Side-chain replacements in a minibinder against a nuclease-like domain

The starting design was a helical minibinder of 79 residues, modelled against a Phage-Barnase-EndoU-ColicinE5/D-RelE like nuclease 2 domain-containing protein. All structures and binding effects here were computed, and would need checking by experiment.

Target sequence: MIALSRNGITIRLPDERWEHIVERHTILADKQQFVLDTLSKPDRILAGNEGALMALRELEPDRWLVVVYREENEDGFVITAFPTRRINSLNRRQQLWP

Starting binder sequence: MSERERLLNEVKVQFAAENPKLGRKYGPEELAGILREYKPKDPKLRKLVKAMSDEEIYNLAVNAQFYFDLQEDRKEMAQ

This is the structural model for those sequences.
């Protein structure tokens, strides 16, 4: 699977990575397109660890999807994704966009 | 990097080394619950974990999940 990031970078989501994400977070099993949309149309992007990026998009009231990914010059890849109701815990991270 | 950030990173690394299989199964909410009860042997690290708020523990759990996934990627590349 592929999506364009907010920066126009092609981000890969390999099938084996998607299977791991769904195994850990079964609520995401039918939300593959929402994960891709979070990359292309995030509400916010936060700094992750070691240069990774965290795209955030509200999944439903008081629940957010976080997609953790890395960008290279011409492509990137999804590291992981998880839902959360604890957005306040993430707000201390540097906001990179908007 | 601040001293607190260095200690938090050290907690993350030691936690992952002592519990190498947790990342495959658990997301941040589950890891946060486990981290809340984590008692590293180093007294400075143990004191830090004991004093952390629920928000700080959750954020550490997010970092731990990322760390587990990064290590898994490195193992796959080494094959």
């Amino acid at each position: 699977m592929i999506a364009l990031s907010r920066n126009g970078i092609t981000i890969r989501l390999p099938d084996e990575r998607w299977e791991h994400i769904v195994e850990r977070h079964t609520i995401l099993a039918d939300k593959q397109q929402f994960v891709l949309d979070t990359l292309s149309k995030p509400d916010r992007i936060l700094a992750g660890n070691e240069g990774a990026l965290m795209a955030l998009r509200e999944l439903e009231p008081d629940r957010w999807l976080v997609v953790v990914y890395r960008e290279e010059n011409e492509d990137g890849f999804v590291i992981t994704a998880f839902p959360t109701r604890r957005i306040n815990s993430l707000n201390r991270r540097q906001q990179l966009w908007p | 990097m601040s001293e607190r950030e260095r200690l938090l990173n050290e907690v993350k690394v030691q936690f992952a080394a002592e519990n190498p299989k947790l990342g495959r199964k658990y997301g941040p909410e589950e890891l946060a619950g486990i981290l809340r009860e984590y008692k590293p042997k180093d007294p400075k690290l143990r004191k830090l974990v004991k004093a952390m708020s629920d928000e700080e523990i959750y954020n550490l759990a997010v970092n731990a999940q990322f760390y587990f996934d990064l290590q898994e990627d490195r193992k796959e590349m080494a094959q």

The binder laid its fifth helix across an arginine-rich face. Binder E55, Y58 and N59 met the target loop from R86 to R93. Further along, binder V62 rested on target F82, and binder F66 sat among target N49, E50, A52, V68 and I79. Binder D69 and D73 formed salt bridges with target R24 and R17, respectively, and the second and third helices added contacts alongside. This design was the initial reference.

The first candidate combined N to D at position 59 with Q to Y at position 65. Its predicted affinity decreased sharply. In the fifth helix, binder N59 had touched target R92 and hydrogen-bonded to R93, while binder Q65 had bonded to target R24. The candidate could not be placed reliably on the target, so neither replacement could be singled out.

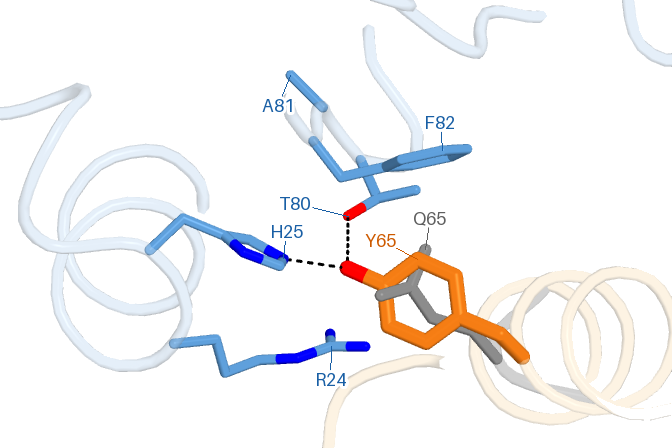
Q to Y at position 65 near target R24, H25 and T80, with the old side chain gray, the new one orange and target residues blue. Dashes in these pictures mark polar contacts in a single prediction; the text goes by what most predictions agree on, which may be fewer bonds.

With V to Y at position 62, the binder was expected to bind far worse. No dependable bound arrangement emerged. The compact valine had lain against target F82, and a tyrosine ring may have been too large for that space.

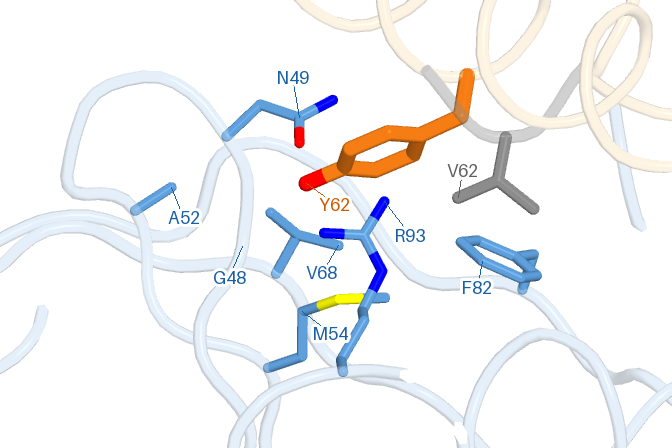
V to Y at position 62, with target M54, V68 and F82.

Given D to A at position 73, the binder was predicted to bind far better. The alanine gave up the salt bridge to target R17 and nestled against R17 and F77. One helical turn away, binder D69 took up a bridge to that arginine and gained contact with target I79 and T80. A small nonpolar group probably suited the aromatic neighbour better than a carboxylate, which is costly to strip of water. This candidate became the reference.

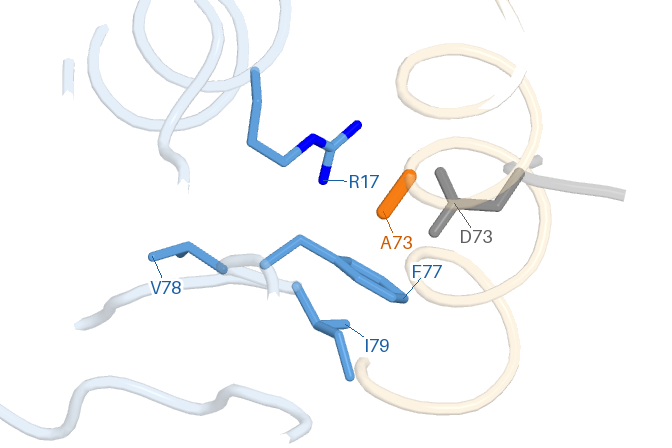
D to A at position 73, with target R17, F77 and I79.

After E to V at position 56, modelled recognition of the target was about the same. Either side chain at this fifth-helix position only grazed target R92, and the replacement was not kept.

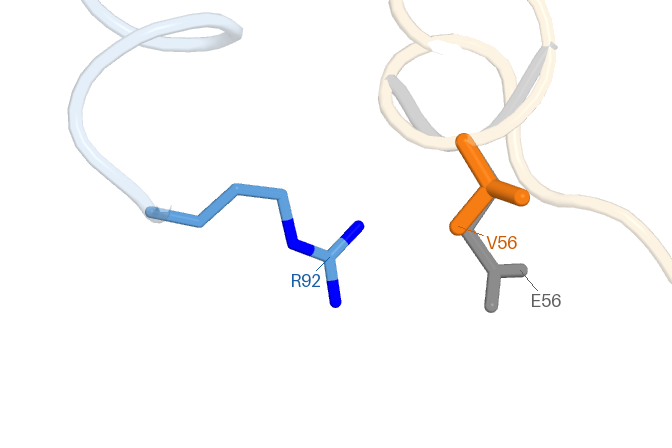
E to V at position 56, with target R92.

The next candidate paired G to L at position 23 with E to D at position 55. Its computed affinity increased. Binder position 23, in the second helix, kept its backbone hydrogen bond to target R24. The shorter acid at 55 moved its salt bridge from target R92 to R86 and added a hydrogen bond to target S89, while binder E29 lost its own bridge to R86. A better fit to this loop was plausible, although the replacements were not tested separately. Both entered the reference.

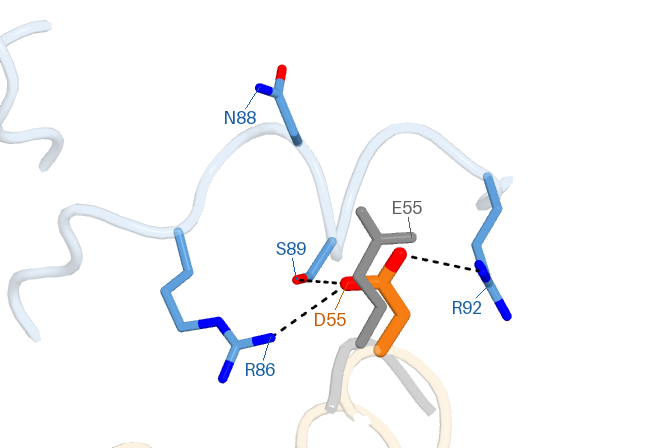
E to D at position 55, with target R86, S89 and R92.

A candidate with L to D at position 23 and Y to F at position 26 was expected to bind far worse. Binder D23 lost the backbone bond to target R24, as did its neighbour, binder R24, although F26 in the adjoining loop gained one. The second helix may have sat less well, but the responsible replacement was unclear. Neither was kept.

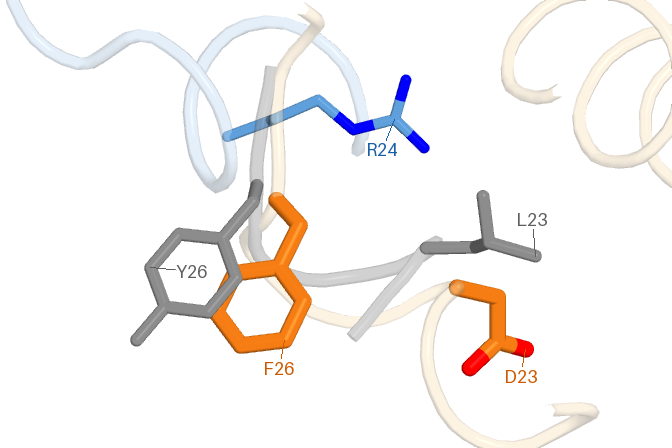
L to D at position 23 and Y to F at position 26, with target R24.

Given Y to T at position 58, the binder was predicted to bind worse. The tyrosine had hydrogen-bonded to target T84 and lain across R86, S89 and L90. Threonine bonded to target R86 but reached neither T84 nor L90, and binder D54 and D55 lost polar contacts with the loop. The ring appeared to support its neighbours' interactions, and it stayed.

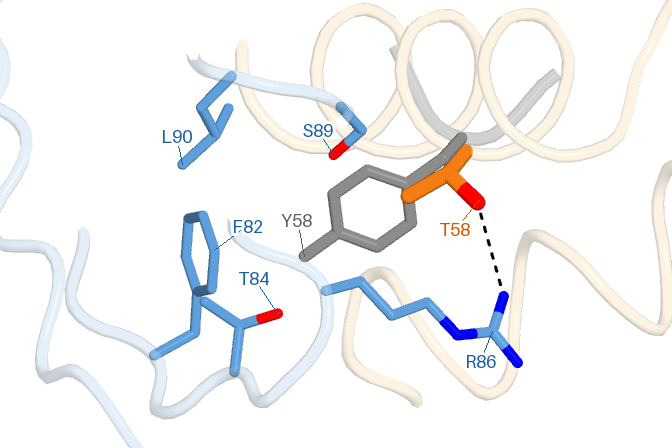
Y to T at position 58, with target T84, R86, S89 and L90.

With D to E at position 55 and R to F at position 74, modelled recognition was much poorer. Binder E55 still touched target S89 but lost the hydrogen bond to it and the bridge to R86. Far along the same helix, F74 met target F77 and removed a positive charge near target R70. Those apparent benefits did not rescue the pair, and the reference stood.

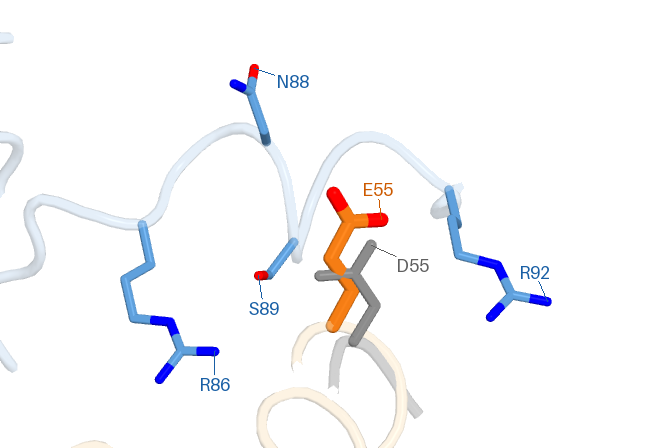
D to E at position 55, with target R86, S89 and R92.

For E to D at position 29, predicted affinity was maintained. This third-helix glutamate had only brushed target R86, and aspartate stayed at the fringe of target P83, T84 and R86. The reference kept E29.

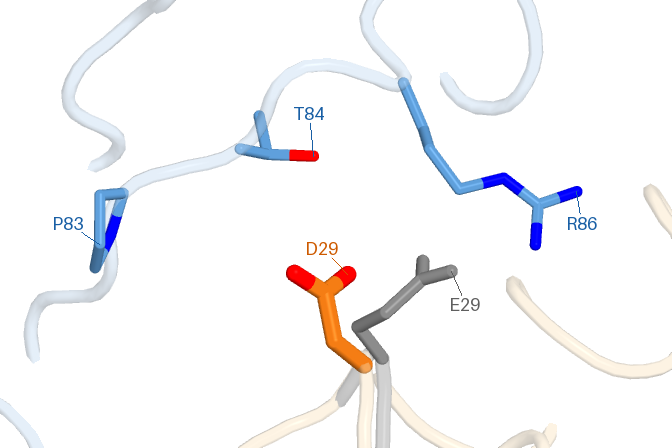
E to D at position 29, with target P83, T84 and R86.

The candidate carrying K to Y at position 25 and E to Q at position 29 was expected to bind about equally well. In the second helix, the lysine had skimmed target R24, whereas tyrosine leaned on target E23. Binder Q29 hardly reached target R86. Both positions seemed peripheral, and neither replacement was retained.

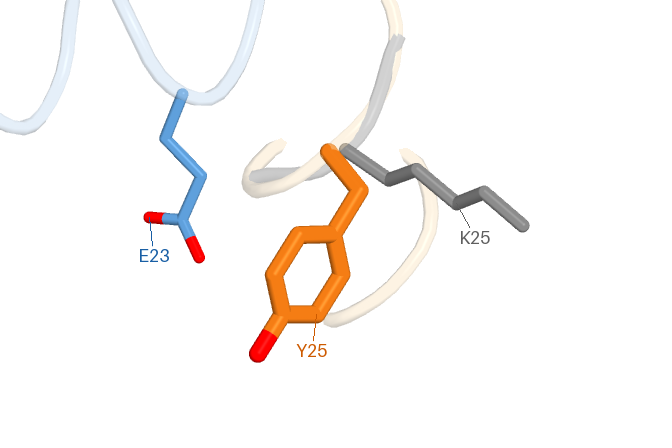
K to Y at position 25, with target E23.

Given M to E at position 77, the binder was predicted to bind much as before. Near the end of the fifth helix, glutamate kept the contact with target F77 and traded one with P14 for a salt bridge to target R12. The exchange apparently balanced out, and M77 stayed.

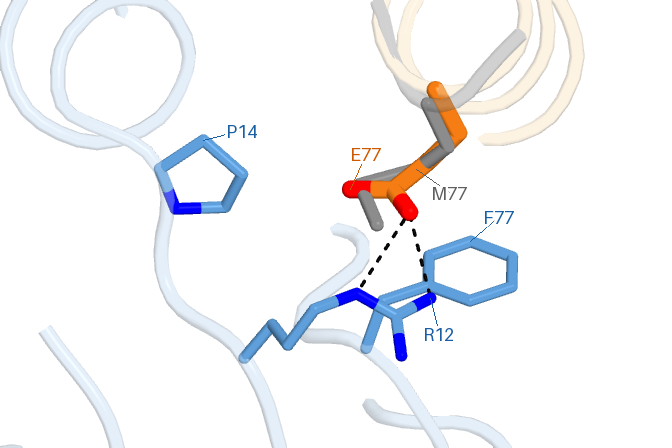
M to E at position 77, with target R12, P14 and F77.

After Y to Q at position 58, computed recognition was poorer. Glutamine touched target R86 and S89 but, like threonine, missed T84 and L90. Binder D54, D55 and N59 also lost hydrogen bonds to the loop, again suggesting that tyrosine organized this region. The reference was unchanged.

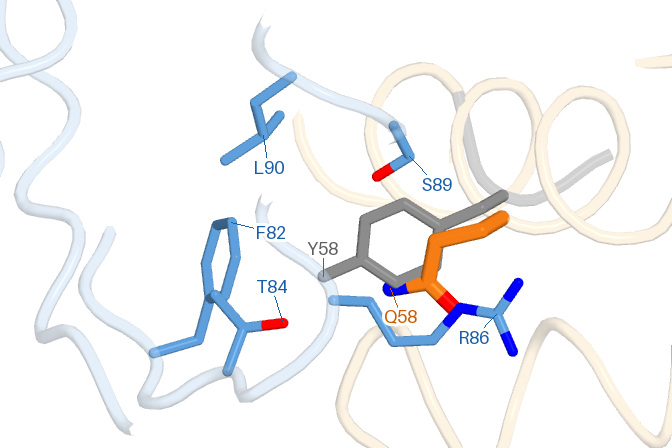
Y to Q at position 58, with target T84, R86, S89 and L90.

With F to I at position 66, predicted affinity increased. Isoleucine still met target N49, E50 and V68, but no longer A52 or I79. Binder K12 gained a salt bridge to target E50, and binder N59 and N63 gained backbone hydrogen bonds to target R93 and N49. N63 lost its earlier bond to N49, and binder D69 its bridge to target R17. The smaller side chain may have let the helix settle more favorably. This candidate became the reference.

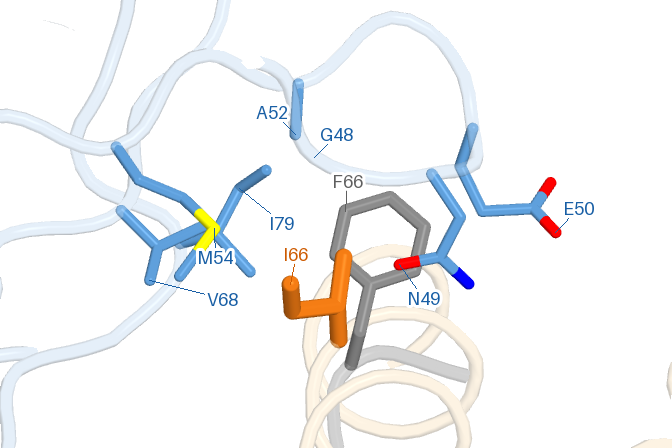
F to I at position 66, with target N49, E50, A52, V68 and I79.

Combining Y to K at position 26 with Y to H at position 67 gave a candidate expected to bind about equally well. Binder H67 added a hydrogen bond to target E50, which the tyrosine had simply touched. Meanwhile K26 lost the backbone bond to target R24, and binder L70 drew away from E50. Gains and losses may have cancelled, and the pair was set aside.

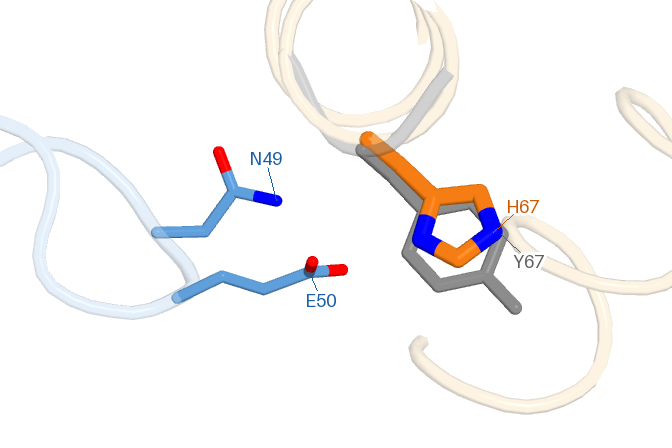
Y to H at position 67, with target N49 and E50.

Given R to Q at position 24 and E to K at position 76, the binder was predicted to bind about as before. Binder Q24 kept a backbone bond to target R24 and added a hydrogen bond to H20. Lysine at 76 removed a like-charge pairing with target E16 but gave up the glutamate's bonds to target R17 and H20. This apparently even trade was not carried forward.

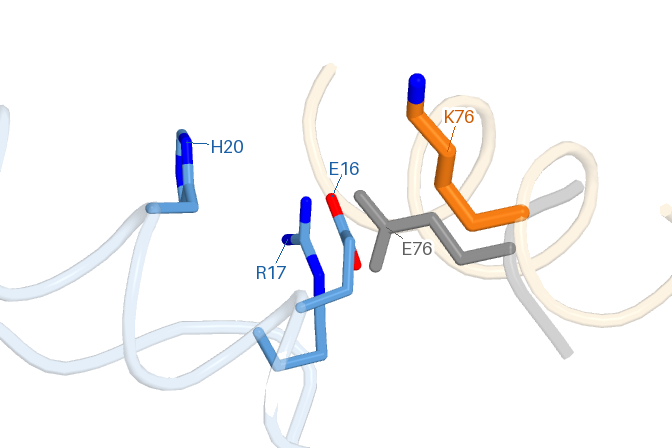
E to K at position 76, with target E16, R17 and H20.

With Y to N at position 58 and N to H at position 63, modelled recognition was poorer. Binder N58 bonded to target R86 but lost T84, S89 and L90, and binder D54 and D55 again shed polar contacts. H63 held on to target N49 but lost the bond to R93. The result resembled the other losses of Y58, though H63 may have contributed.

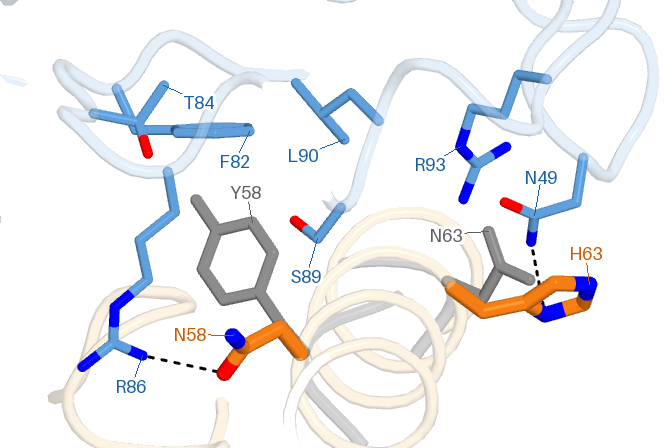
Y to N at position 58 and N to H at position 63, with target N49, T84, R86 and R93.

The best design carried G to L at position 23, E to D at position 55, F to I at position 66 and D to A at position 73. It was predicted to bind far better than the start, with a confidently modelled interface.

Final binder sequence: MSERERLLNEVKVQFAAENPKLLRKYGPEELAGILREYKPKDPKLRKLVKAMSDDEIYNLAVNAQIYFDLQEARKEMAQ

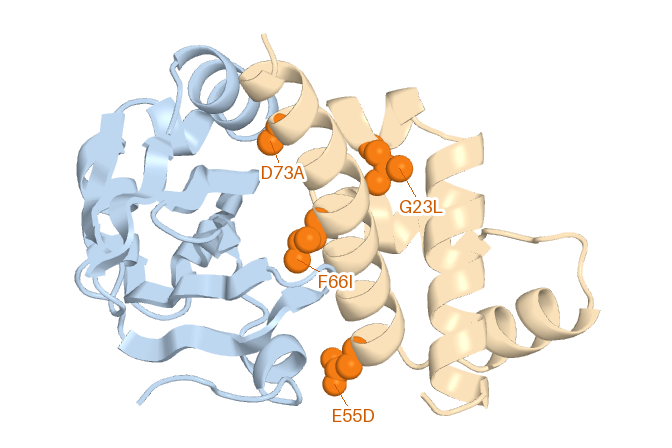
The final complex, with the target pale blue, the binder pale orange and side chains that differ from the start as orange spheres.

Against this target, the predictions favored an interface carried by the binder's fifth helix. They preferred tyrosine at 58, spanning target T84 to L90, and modest nonpolar side chains further along: valine at 62 against target F82, isoleucine at 66 against V68, and alanine at 73 against R17 and F77. In the best model, binder D55 and D69 paired with target arginines, and binder N59 and N63 supplied hydrogen bonds, though D55 was favored only in company with L23. Positions 29, 56 and 77 tolerated the replacements tried. The predictions argued against smaller polar residues at 58, tyrosine at 62 and aspartate at 73, even where it offered a salt bridge to this arginine-rich face.